# A nanobody loop along a methyltransferase strand

A phenylalanine on a β-strand, flanked by two histidines, marked the binding site on the target, a putative bacterial tRNA (cytidine(34)-2'-O)-methyltransferase. The binder was a 126-residue nanobody. All structures and effects described here were predicted by a model, and none was tested in the laboratory.

Target sequence: MKAHIITSPTLHLVLDRPCIAGNIAAIVRLSVATQCAVHVCGPLIFDKADRTKWRAGLDYFFGARLHFHQSLERCLALLGQEPWLLEVGSERRPWDVSLVRSSVVVLGPETGSIKSNIIEHYRDRMISLPQIGPVRSLNLAQCAAIVSFEAIRQQLKNDA

Starting nanobody: QVQLQESGGGLVQAGGSLRLSCAASGNISRFFYMGWYRQAPGKERELVASIINRDSIEYADSVKGRFTISRDNAKNTVYLQMNSLKPEDTAVYYCAADRGIPGILITFTGGEAEYWGQGTQVTVSS

Backbone model:
Amino acid sequence: MKAHIITSPTLHLVLDRPCIAGNIAAIVRLSVATQCAVHVCGPLIFDKADRTKWRAGLDYFFGARLHFHQSLERCLALLGQEPWLLEVGSERRPWDVSLVRSSVVVLGPETGSIKSNIIEHYRDRMISLPQIGPVRSLNLAQCAAIVSFEAIRQQLKNDA
Amino acid sequence: QVQLQESGGGLVQAGGSLRLSCAASGNISRFFYMGWYRQAPGKERELVASIINRDSIEYADSVKGRFTISRDNAKNTVYLQMNSLKPEDTAVYYCAADRGIPGILITFTGGEAEYWGQGTQVTVSS
Repeated sequence: MKAHIITSPTLHLVLDRPCIAGNIAAIVRLSVATQCAVHVCGPLIFDKADRTKWRAGLDYFFGARLHFHQSLERCLALLGQEPWLLEVGSERRPWDVSLVRSSVVVLGPETGSIKSNIIEHYRDRMISLPQIGPVRSLNLAQCAAIVSFEAIRQQLKNDA
Repeated sequence: QVQLQESGGGLVQAGGSLRLSCAASGNISRFFYMGWYRQAPGKERELVASIINRDSIEYADSVKGRFTISRDNAKNTVYLQMNSLKPEDTAVYYCAADRGIPGILITFTGGEAEYWGQGTQVTVSS
């Protein structure tokens, strides 16, 4: 199917130092369904055995676009556009901003936050999911799914 | 198991040339991605040159026109021809390779490649 080759993805999903292999695999699967490009930015803390194992879990996700970068800074420079940063602590929501095709959304590691120099540089582009209940935070792959489908909602409306 | 071995490093005067080789051994017959990285003292490891499949080649801006990457797919070997060497090219050079994943477009500008060599020192004296 030629449609699996995307020149203008729904989003560029940029993962800053993800540390749980199952989340990466889930996001890659999501990206096939949503036609996103996935960027994994180091340094990564997985040991060698875990790296081999989680890659084996990606078999048969045909059409995925997966890009590895040495750092978030190098990734953002290559993409060449201002990112949205999905973090806690902003009143701005994904539905308050324009998520056009090929927009860049950065998600931080499961056990921390996006690099502080990036947050400081892009403070005006922070977006947050509202926390209504008593749970501290959503899983990384759940966050990716929410922002991806909000982008789809916006993009389908604009394409109509 | 799969092992990558770099060779060809050494001491050379500015303006000189070196050719690095990286050979894979073990029970794997082909890599989708092969590349060269370097790390100077006190600096982050950086991509120098990479080749995906046969003809998708990327170079760092600092080496364009001076370095040439090539590969021999039959031998699972990647080469880096380094011409017009400068003292700032002094670093440990690492080979990296990745088998890829069927049906997935995978690229590396750095970071999480599957296999890495132990490095070879290149020293360029002024």

Numbering is sequential along each chain, with no antibody scheme applied. Initially, binder residues 103–109, in CDR3, paired backbone to backbone with the target segment from G63 to that phenylalanine, F68. Binder D98 and E112 formed salt bridges with target R55 and R51, respectively. All mutations were made in the binder, each time in the best design so far, called the parent sequence.

## 1. L105F/F108Y

Binder L105 paired with the backbone of target A64 and L66 and lay against R65, while binder F108 met target F68. With L105F/F108Y, the binder was expected to bind less tightly. No reliable complex emerged, perhaps because the extra bulk at one or both positions fitted poorly.

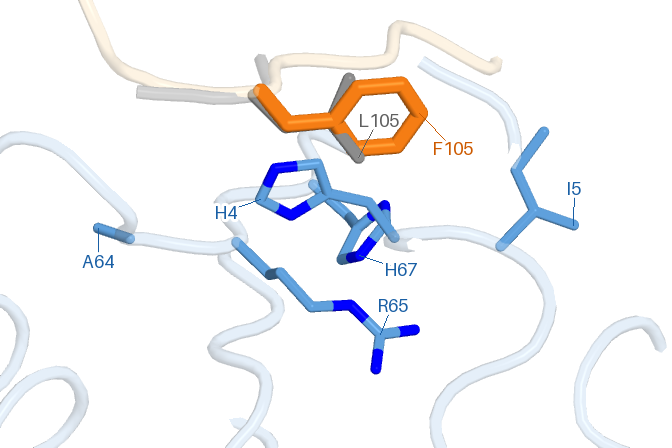
L105F near target A64, R65 and H67, with the old side chain gray, the new one orange and target residues blue. The close-ups each come from a single predicted structure, whose polar contacts are dashed; the text follows the consensus of the predictions, so the two can differ.

## 2. T109N/E112D

Binder T109 hydrogen-bonded to target H69 and the F68 backbone; binder E112 touched target L44 and F68 and bridged to R51. In the presence of T109N/E112D, predicted binding appeared enhanced, and this became the parent sequence.

N109 kept those hydrogen bonds, added others to target Q70 and R74, and reached L78. D112 retained only target L44. Binder R45 and L47 gained bonds to target Q70, while binder I106 lost target L66. The amide's wider polar network probably helped, although neither mutation was tried alone.

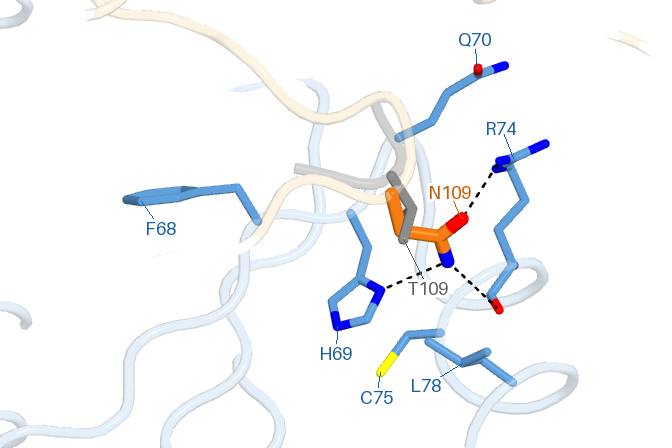
T109N among target F68, H69, Q70, R74 and L78.

## 3. E114Y

Binder E114 only grazed target T52 and R55. Given E114Y, the binder was predicted to bind far worse. It could not be placed reliably, suggesting that an acid suited the neighborhood of R55 better than a large neutral ring.

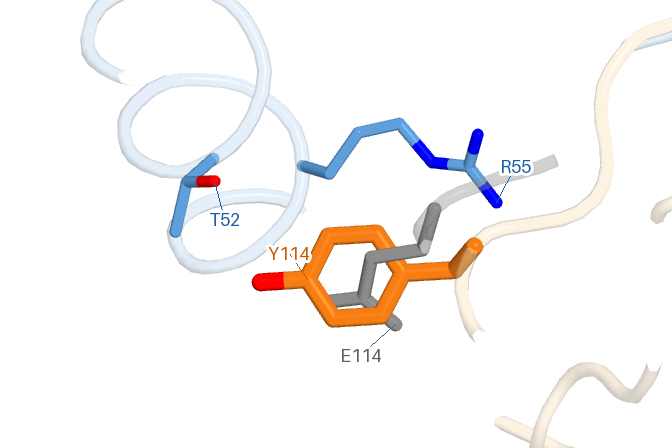
E114Y beside target T52 and R55.

## 4. N109G

Binder N109 paired with the backbone of target F68 and Q70, hydrogen-bonded to H69 and R74, and touched L78. Against the parent sequence, the N109G variant was computed to bind much more weakly. Its position was uncertain; glycine presumably sacrificed the side-chain bonds and loosened the loop.

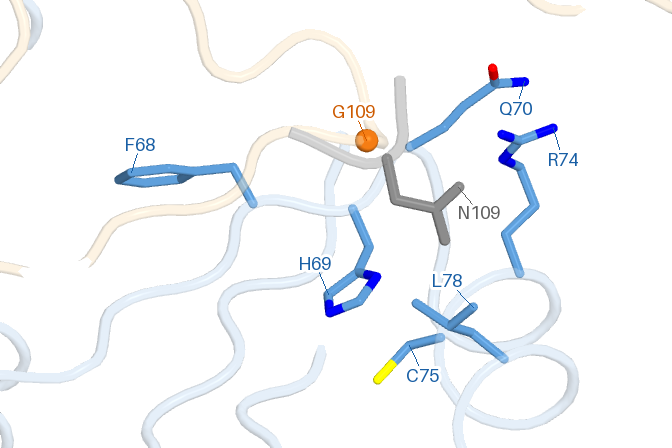
N109G laid onto the earlier pose, near target H69, Q70 and R74.

## 5. N109S

Serine next replaced the same asparagine, the partner of target H69 and R74. Per the model, binding after N109S moved sharply downward. Again no dependable complex formed. Polarity alone seemed insufficient, as a short hydroxyl probably could not span the partners of the amide.

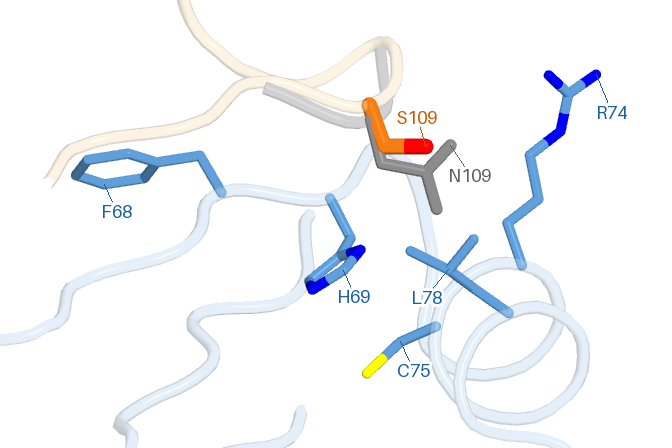
N109S near target F68, H69 and R74.

## 6. Y115M

Binder Y115 made only glancing contact with target T52. With Y115M, the binder was expected to hold the target less tightly. Methionine found no lasting partner, and the contacts did not explain the decline.

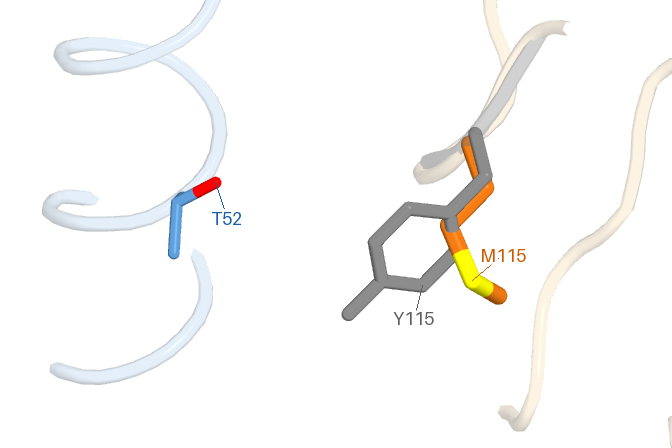
Y115M beside target T52.

## 7. I101V/I106Q

Binder I101 rested against target L58, and binder I106 against target F68. In the presence of I101V/I106Q, modelled binding appeared greatly diminished. No trustworthy arrangement resulted. A polar amide beside F68 was a plausible cause, but this variant could not separate the mutations.

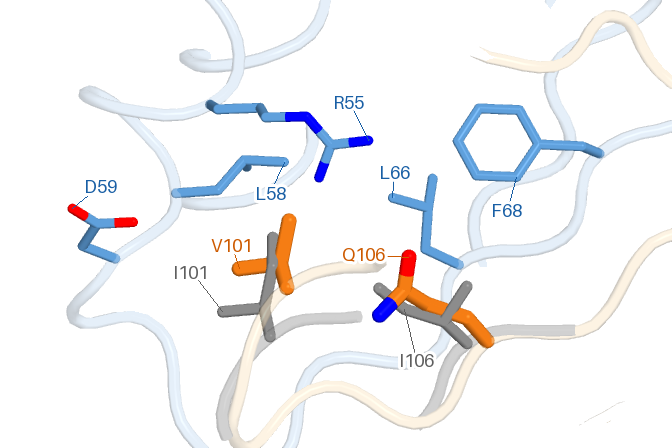
I101V/I106Q near target L58, L66 and F68.

## 8. I101L/G110I

Binder I101 contacted target L58, while binder G110 skimmed target F68, H69, Q70 and R74. Given I101L/G110I, the binder would likely bind far worse, according to the model. The binding mode was unresolved. Isoleucine may have crowded the space occupied by glycine, or leucine's different branching may have fitted L58 poorly.

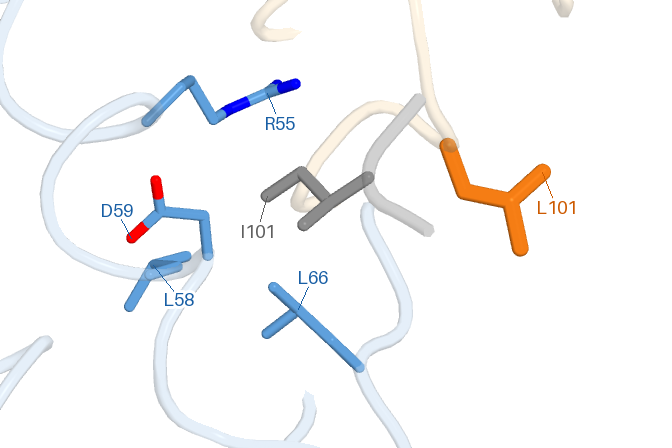
I101L laid onto the earlier pose, near target R55, L58 and D59.

## 9. I104V/F108W

Binder I104 nestled among target L58, F61 and A64, and binder F108 leaned on target F68. Compared with the parent sequence, the I104V/F108W variant was predicted to bind tighter, and both mutations were kept.

V104 touched only target A64, and W108 stayed on target F68. Binder E44, D112 and W116 gained contacts with target P43, F68 and R51, respectively. Binder R45 lost its bond to target Q70, and binder N109 lost target L78 and the R74 backbone. A broader ring, a smaller aliphatic group, or both may have let the nanobody settle more favorably.

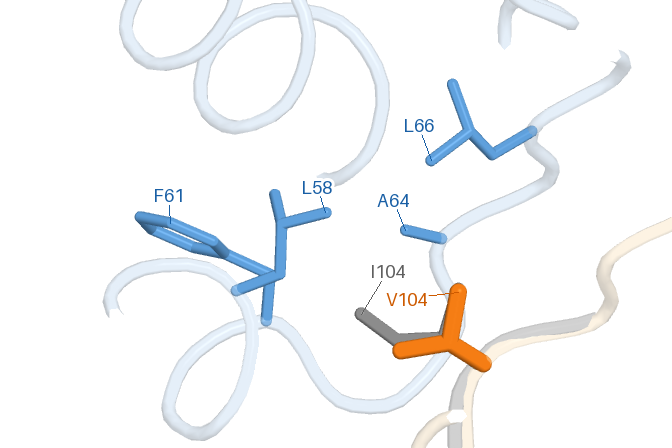
I104V among target L58, F61, A64 and L66.

## 10. L105H/T107M

Binder L105 and T107 both paired with the target backbone; the leucine also lay along target R65, and the threonine hydrogen-bonded to target H67. Per the model, binding after L105H/T107M fell steeply. Backbone pairing survived, but the R65 contact and the H67 hydrogen bond vanished, as did the contacts gained in variant 9. Strand pairing apparently needed side-chain support.

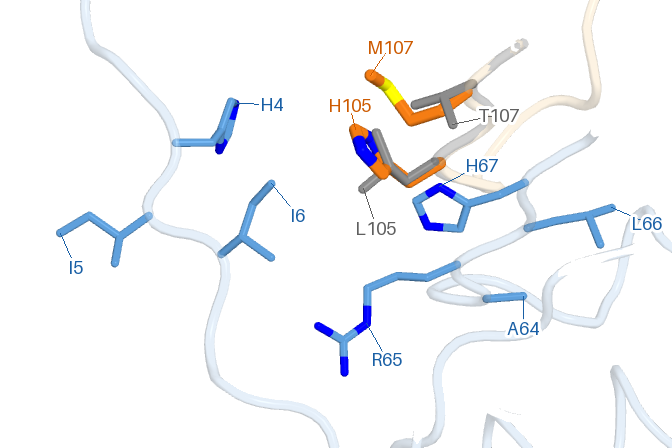
L105H/T107M along target R65, L66 and H67.

## 11. I101V

Binder I101, still against target L58, was now shortened on its own. With I101V, the binder was expected to bind more tightly, and the mutation was carried forward. Valine kept the L58 contact, so the gain had no evident source. The result pointed to I106Q as the likely liability in variant 7, although the parent sequence had since changed.

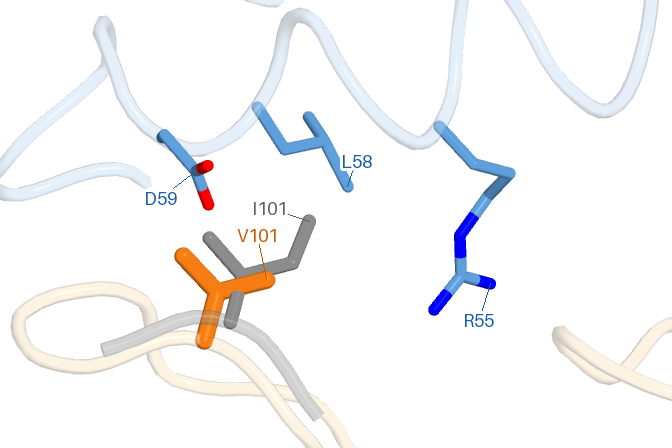
I101V beside target R55, L58 and D59.

## 12. D98Q/G111D

Binder D98 formed a salt bridge with target R55, and binder G111 brushed target H69 and Q70. In the presence of D98Q/G111D, computed binding appeared severely reduced. No credible complex was found. Neutralizing the bridge, adding a charged side chain at the glycine, or both could have been responsible.

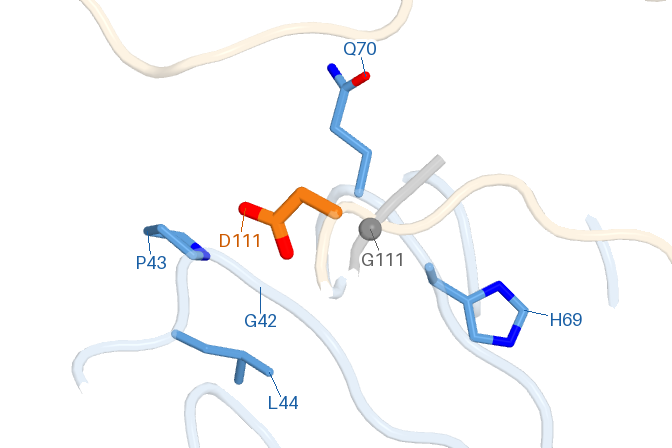
G111D laid onto the earlier pose, near target L44, H69 and Q70.

## 13. N109P/E114D

Binder N109 bonded to target F68, H69, Q70 and R74, and binder E114 now rested on target R55. Given N109P/E114D, the binder was predicted to bind much worse.

The nanobody shifted. P109 touched target L44, F46 and F68 through Q70 without hydrogen bonding, while D114 met target K48 and formed salt bridges with R51 and R55. Proline lacks both a backbone NH and a polar side chain, and the new contacts probably could not repay the lost bonds.

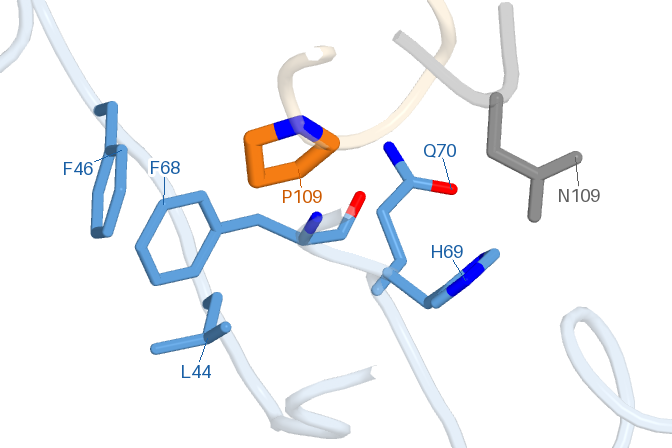
N109P, with the old binder laid onto the new pose, near target L44, F46 and F68.

## 14. L105P/G110A

Binder L105 paired with target A64 and L66 and touched R65; binder G110 lay lightly against target F68 through Q70. Relative to the parent sequence, the L105P/G110A variant was modelled as binding far more weakly. Its placement was unreliable. Proline would be expected to interrupt the pairing, though losing the glycine may also have mattered.

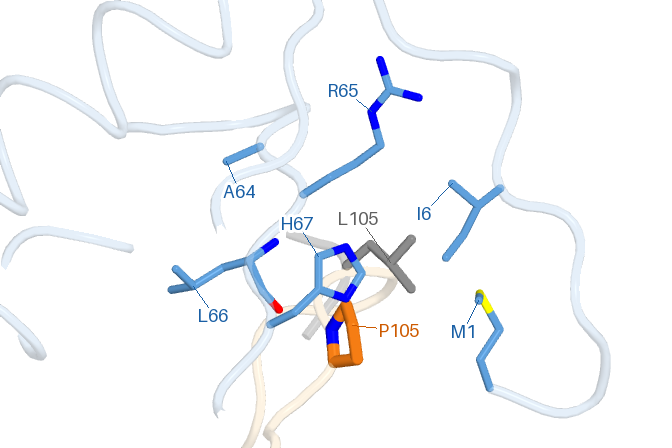
L105P laid onto the earlier pose, near target A64, R65 and L66.

## 15. F32L

Binder F32, in CDR1, had no persistent contact with the target. Per the model, binding after F32L moved upward, and the variant became the parent sequence. Leucine made no stable contact either, so any benefit was presumably indirect.

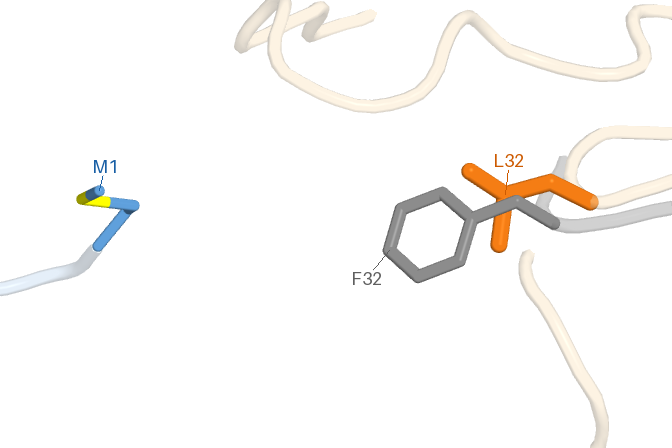
F32L shown with target M1.

## 16. D112Q

Binder D112 by now touched target L44 and F68 and formed a salt bridge with R51. With D112Q, the binder was expected to bind far less tightly. No well-defined complex remained. Since glutamate, similar in size to glutamine, had also bridged to R51, the lost charge was the likeliest cause.

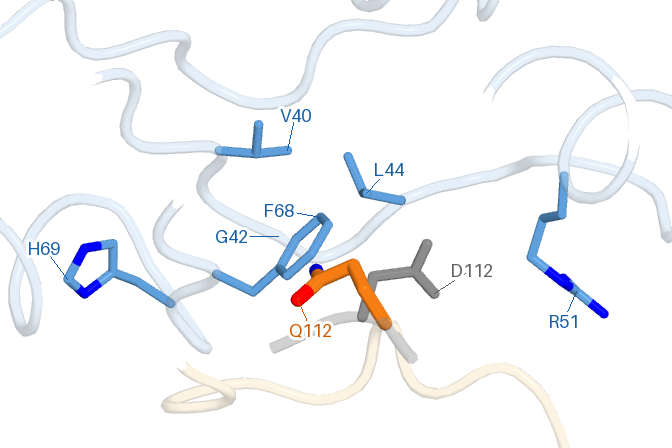
D112Q near target L44, R51 and F68.

## What the target favored

The best design was variant 15, carrying F32L/I101V/I104V/F108W/T109N/E112D. It was predicted to bind far better than the starting nanobody, and its interface was modelled with confidence.

Final nanobody: QVQLQESGGGLVQAGGSLRLSCAASGNISRFLYMGWYRQAPGKERELVASIINRDSIEYADSVKGRFTISRDNAKNTVYLQMNSLKPEDTAVYYCAADRGVPGVLITWNGGDAEYWGQGTQVTVSS

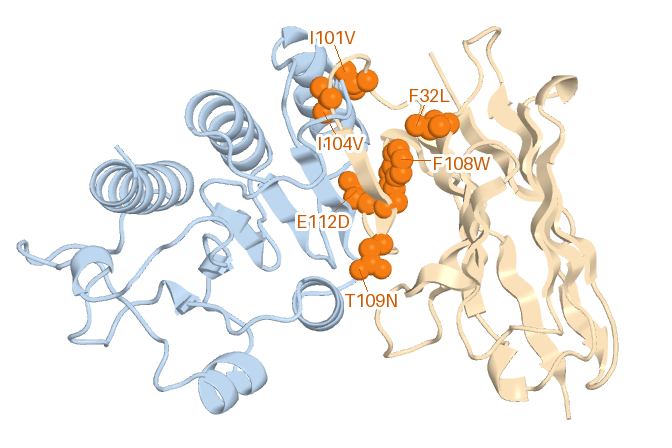
The final complex, with the target pale blue, the binder pale orange and side chains that differ from the start as orange spheres.

The predictions favored a CDR3 that paired along the target backbone from G63 to Q70, with asparagine at binder position 109 reaching target H69 and R74. Along the loop they preferred valines at 101 and 104 against target L58 and A64, leucine at 105 on target R65, and threonine at 107 bonded to target H67. Hydrophobic binder residues I106 and W108 covered target F68, and acids at binder positions 98, 112 and 114 faced target R55 and R51.

The predictions argued against glycine or serine at binder position 109, glutamine at 112, tyrosine at 114 and methionine at 115. Less certainly, because these mutations came in pairs, they also disfavored proline in the paired strand, a polar residue at 106, loss of the charge at 98, and side chains on glycines 110 and 111.